Engineer: The target is a DUF493 domain-containing protein from Thermodesulfobacteriota: MEKIPMQNNSCKPKIDYPCVWQYTVIGMDRQAVRAAVLEHVGDVEISLSDSMVSSGGRYISMKLELTVYSDYQRLRLYEVLAGHPDIKVVL

The starting binder is a nanobody: EVQLVESGGGLVQPGGSLTLSCAASGFTVSEAVNAWYRQAPGKKRELVAFIFEDGDTGYMDSVKGRFTISRDNAKNSVYLQMNSLRAEDTAVYYCAAFSISSRQLSWGQGTLVTVSS

Here is the predicted structure of the unmutated complex.
């Protein structure tokens, strides 16, 4: 069963593809998070920028934006990022 | 079934305060990373604040010193205390949770905050 990362417990919004989709990717090592993202996006044009550092300095977030063309692509990228050992959280 | 239910939104004057609540069921908030996002009409969704399972927090620059994310484990709830509100804070606010054990992301339906004189 496919998961829709944005909304598990509410009315599912329609997503009109293609569209620019945003992931917030959080880990403990900026370079490792960046490398993990780049490993899984290949040659696709992306925007990957710093976002936040936690108050204790343990966690950093990066904002990943790219054009997605289907539920499968969007959800598969979520799954590979959320399963990566250097990525703690994908929002 | 995981559910996140936001409440506490409303109309408030600039400089005012609101407390948003996010009541969680189907998982334990202390075993998740919890976040607040907001989206104003015609704008991209933006991450406002997060709180990790270990209690570490983070905030977007424009809300630092004004907003506080917190967690009440006994009530299984996450809060966003919003002080010194500005017109630019007008948005639908969403809580989100990423379960550490299941790697599942869940979102609420949102609560509207309108800051207007």

How does it sit?

Analyst: All structures and binding outcomes here are computed, not measured. Numbering runs sequentially along each chain, without an antibody scheme.

In CDR2, F52 lies against target I26, Y59 and K88. E53 and D54 form salt bridges with target K88 and R58 respectively, while D56 and T57 hydrogen-bond to the target's S54–G56 loop. Framework Y37 hydrogen-bonds to target T24, and CDR3's F98 covers target A82, V89 and V90.

Engineer: How would you classify the effect of F52D, R103Y and L105F on binding?

Analyst: Greatly decreased, by prediction. D52 pairs with target K88 but leaves target I26 and Y59. Both CDR3 replacements lose hydrogen bonds, and the binder shifts, so no single cause stands out.

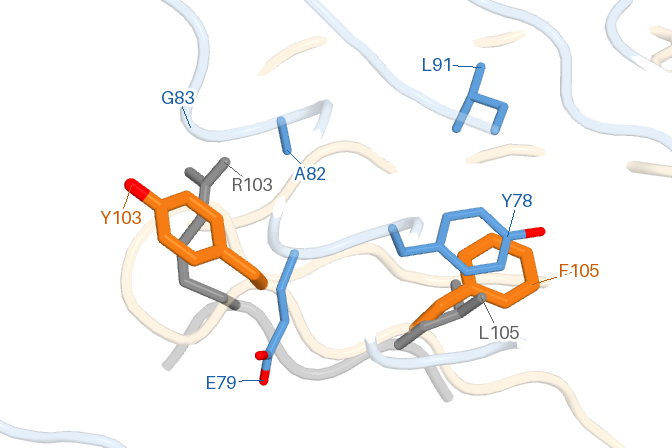
R103Y and L105F near target Y78, A82 and L91, with the old binder overlaid on the new pose, old side chains gray, new ones orange and target residues blue. Here and below, any dashes link polar atoms that lie close in one sampled model; a bond that most other predictions lack is treated as absent in the text.

Engineer: Are F52W, D54M and S102Q expected to increase affinity?

Analyst: No, a large decrease is expected. W52 adds contacts, but M54 loses the salt bridge to target R58 and the hydrogen bond to target Y59, and the pose moves. Position 102 has no lasting contact. Losing the aspartate plausibly hurts.

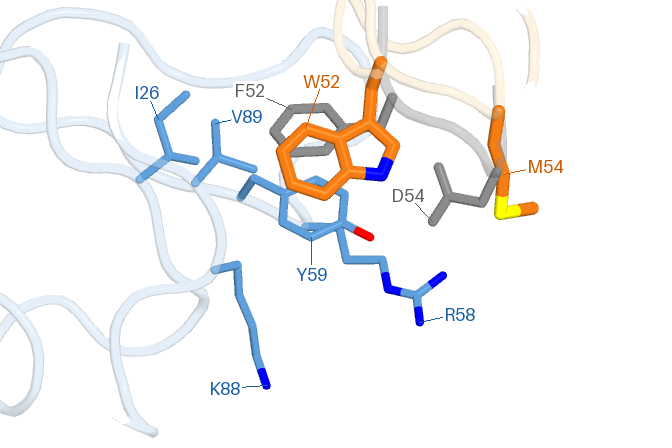
F52W and D54M beside target I26, R58, Y59 and K88.

Engineer: With E53D and F98Y, does the binder become less sticky?

Analyst: No, it is predicted to become stickier. The shorter D53 loses its salt bridge to target K88, Y98 stays on target V89 and V90, and binder R103 trades hydrogen bonds to the target backbone for packing against target A82. These contacts do not explain the gain. This mutant becomes the best design so far.

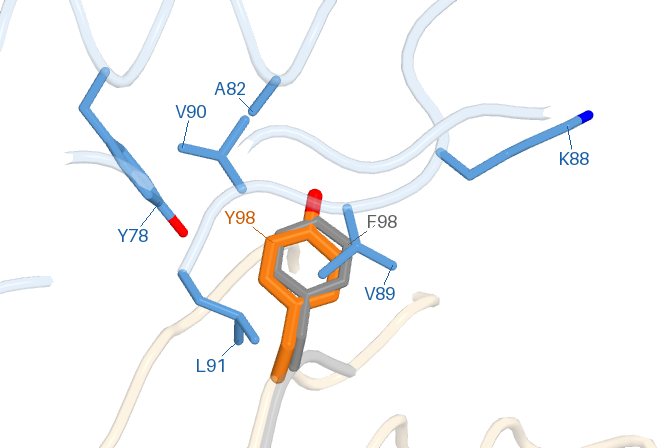
F98Y among target A82, V89 and V90.

Engineer: Suppose someone swaps in A35M and S102D. Is that an upgrade?

Analyst: No, a predicted downgrade. In CDR1, M35 rests on target L91, which alanine only grazes, but binder Y98 loses target V90. D102 has no steady partner. The added bulk may disturb neighboring packing.

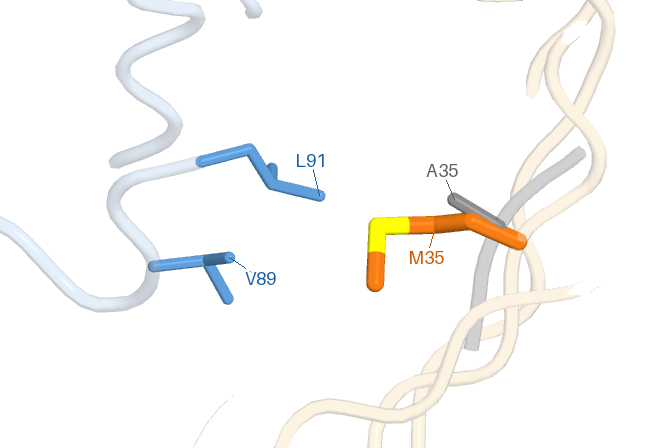
A35M beside target V89 and L91.

Engineer: Is binding increased, decreased or unchanged by A35N, D54V and Y59M?

Analyst: Sharply decreased in the model. N35 reaches target L91 and binder position 59 stays peripheral. Nonpolar V54 cannot reproduce aspartate's bonds to target R58 and Y59, a likely cost. Binder Y37 also loses its hydrogen bond.

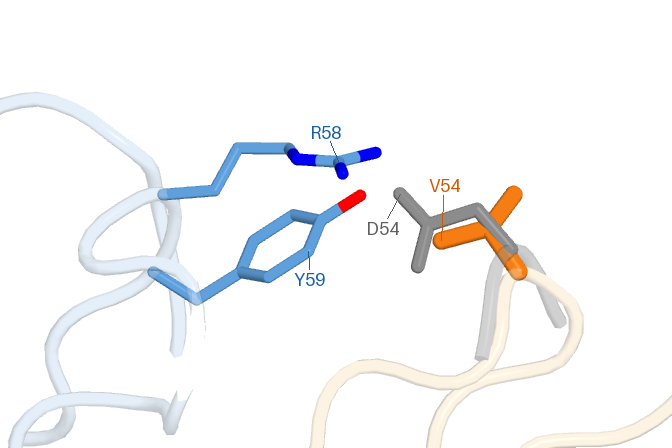
D54V beside target R58 and Y59.

Engineer: Should F52I, R103I and Q104Y raise affinity?

Analyst: No, a decrease is expected. I52 keeps target I26 and Y59 but loses target K88 and V89. I103 gives up a backbone hydrogen bond to target Y78, and Y104 only brushes the surface. Either loss could contribute.

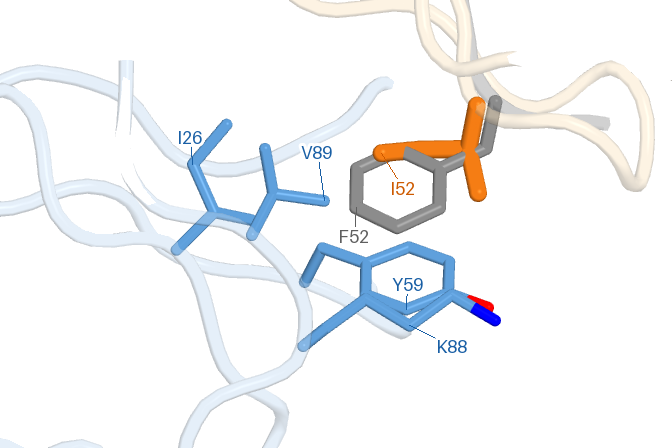
F52I among target I26, Y59, K88 and V89.

Engineer: Do Y98F and Q104R make the binder less sticky?

Analyst: No, about equally sticky, as modelled. Either ring covers target V89 and V90, R104 hardly meets the target, and binder R103 regains its earlier hydrogen bonds. The tyrosine hydroxyl seems dispensable here, though the best design so far keeps it.

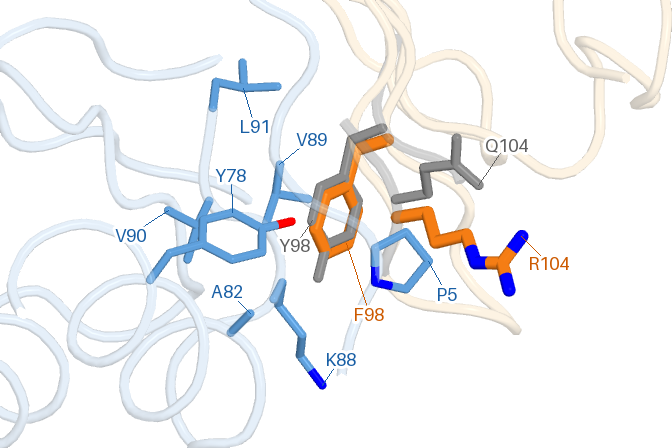
Y98F and Q104R near target Y78, V89 and V90.

Engineer: Would Y59G and Y98H be an upgrade?

Analyst: No, a computed downgrade. G59 remains marginal. H98 hydrogen-bonds to target Y78 but leaves target V90, and the binder repositions. This nonpolar patch may prefer a larger, less polar ring.

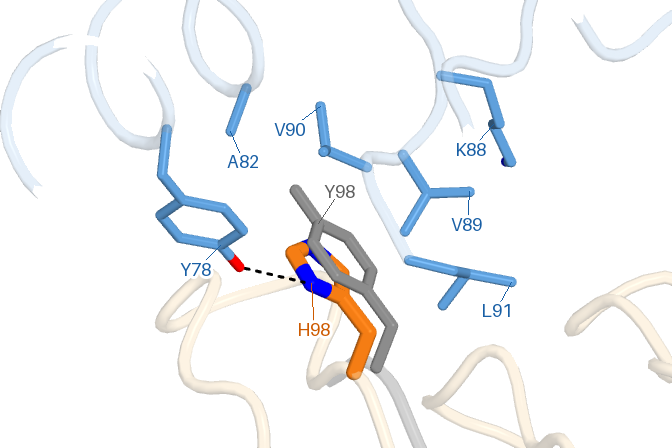
Y98H near target Y78, V89 and V90.

Engineer: How do you classify F52V with Y59D?

Analyst: Predicted binding is about unchanged, so neither is kept. Small V52 loses target I26 and V89, while binder D53 gains a salt bridge to target K88, perhaps compensating. D59 scarcely touches the target. Position 52 apparently need not be aromatic.

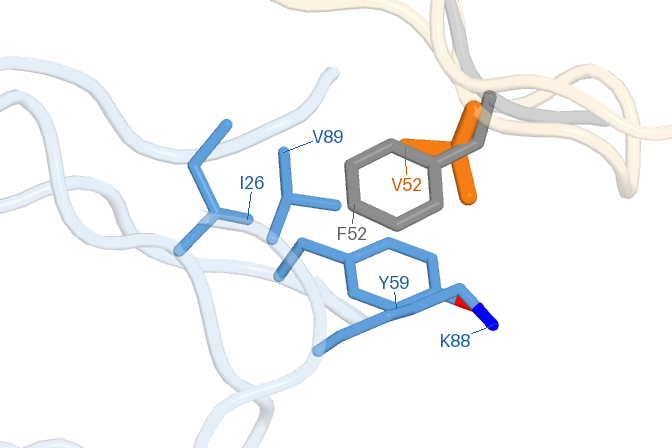
F52V among target I26, Y59, K88 and V89.

Engineer: Is higher affinity expected from V33W and R103K?

Analyst: No, lower affinity is expected. K103 preserves arginine's contacts. In CDR1, W33 extends from target V89 onto target I26 and L91, while binder F50 loses target I26. Tryptophan may be crowding its neighbor.

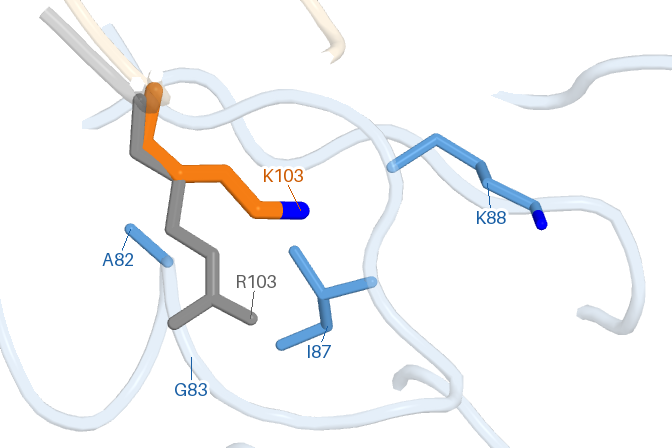
R103K near target A82, I87 and K88.

Engineer: With D54N, D56K and Y59K, is the binder less sticky?

Analyst: Yes, far less sticky, by prediction. N54 and K56 lose both salt bridges to target R58 and their hydrogen bonds along that loop. K59 makes little contact, and the pose changes. Removing negative charge and adding lysine near an arginine probably suits this site poorly.

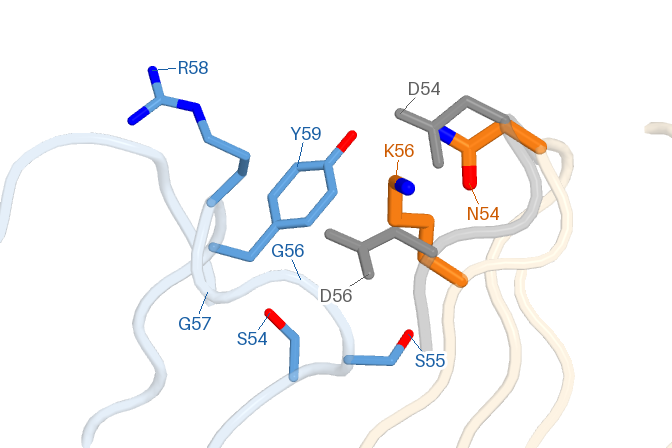
D54N and D56K along the target loop from S54 to Y59.

Engineer: Suppose D54G and G58Y go in. An upgrade?

Analyst: No, a large predicted downgrade. Y58 adds packing against target M52, V53 and S54, but G54 has no side chain for target R58 or Y59, and the binder shifts. The missing acid, the new bulk or both could be responsible.

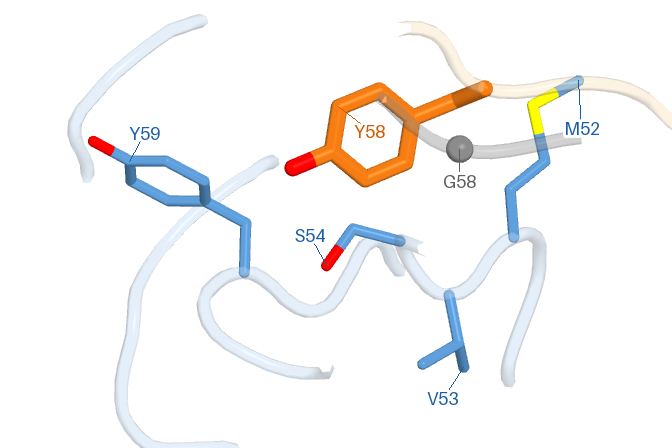
G58Y beside target M52, V53 and S54.

Engineer: Which way does binding go with D54F, D56N and G58W?

Analyst: It decreases in the model. F54 still lies against target Y59 and W58 meets target M52, but N56 disengages and the pose moves. Aromatic packing seemingly cannot replace the aspartates' polar network.

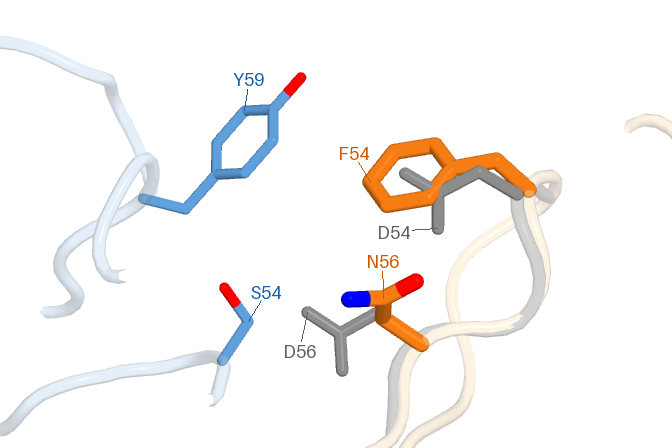
D54F and D56N near target S54 and Y59, with the old binder overlaid on the new pose.

Engineer: Are A35V and F50W expected to increase affinity?

Analyst: No, a decrease is expected. V35 reaches target L91 and W50 adds target I60 and S61, yet binder D56 loses its hydrogen bond to target S55 and its packing against target G56. Larger residues may unsettle the fit along that loop.

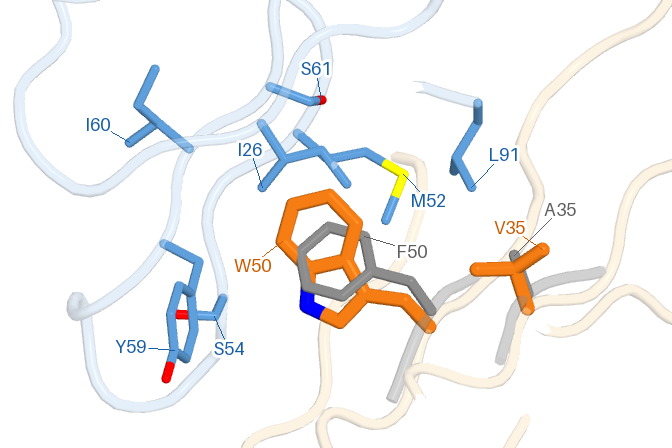
A35V and F50W among target I26, M52, S61 and L91.

Engineer: Does the mutant with G58A and I100L become less sticky?

Analyst: No, stickier, as computed. A58's methyl group settles against target M52 and S54, which glycine only skims, while CDR3's L100 comes just within reach of target K88 and V89. Filling a small gap may help, although neither replacement is isolated. Both carry forward.

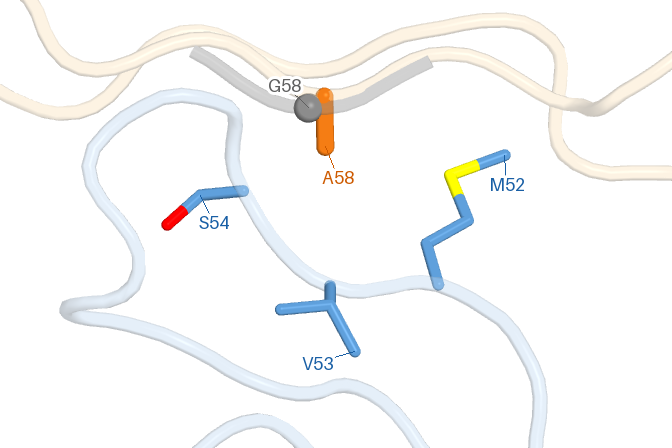
G58A beside target M52, V53 and S54.

Engineer: Would swapping in F52M, Q104R and L105A be an upgrade?

Analyst: Yes, a predicted upgrade, and all are kept. Flexible binder M52 retains target I26, Y59 and K88, and binder D53 pairs with target K88. R104 stays peripheral. A105 gains a backbone hydrogen bond to target Y78 and leaves target L91, which binder Y98 now covers. Slimmer side chains may let the loops settle closer, but the credit cannot be divided.

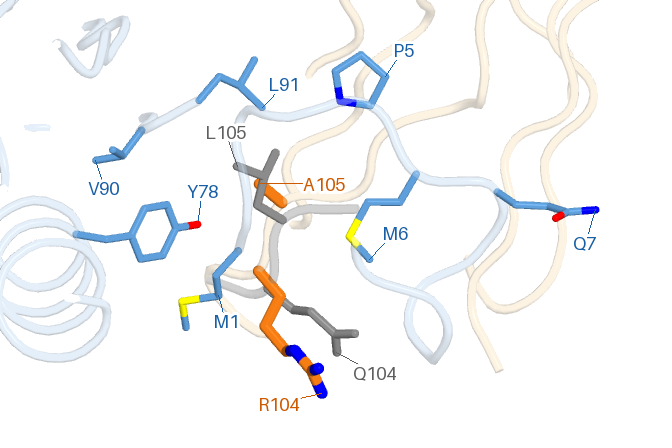
Q104R and L105A near target Q7, Y78 and L91.

Engineer: Which design is best overall?

Analyst: That mutant, predicted to bind far better than the start. It carries F52M, E53D, G58A, F98Y, I100L, Q104R and L105A: EVQLVESGGGLVQPGGSLTLSCAASGFTVSEAVNAWYRQAPGKKRELVAFIMDDGDTAYMDSVKGRFTISRDNAKNSVYLQMNSLRAEDTAVYYCAAYSLSSRRASWGQGTLVTVSS

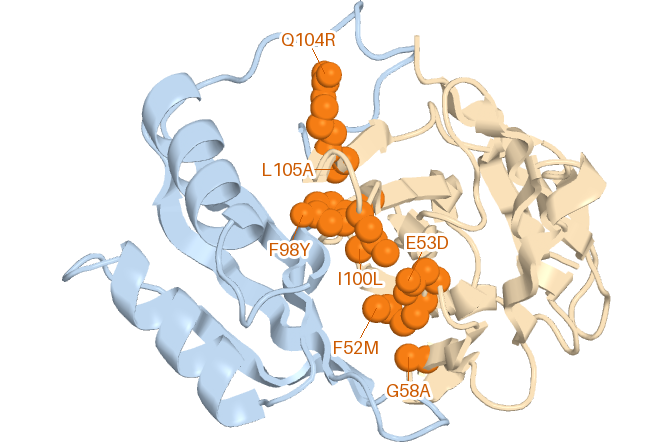
The final complex, with the target pale blue, the binder pale orange and side chains differing from the start as orange spheres.

Engineer: What does this target want from a binder?

Analyst: The predictions favor aspartates at binder positions 54 and 56, facing target R58 and its loop. Every mutant lacking D54 fares worse, though each has other replacements too. They also favor phenylalanine or tyrosine at 98 over target V89 and V90, and a nonpolar residue at 52, not necessarily a ring. Alanines at 58 and 105 accompany gains. Framework Y37 on target T24 and K44 on target E65 persist in the final interface.

The predictions discourage combinations that remove those aspartates, enlarge positions 33, 35 or 50, or put an aromatic at 58, even when the larger side chain makes new contacts.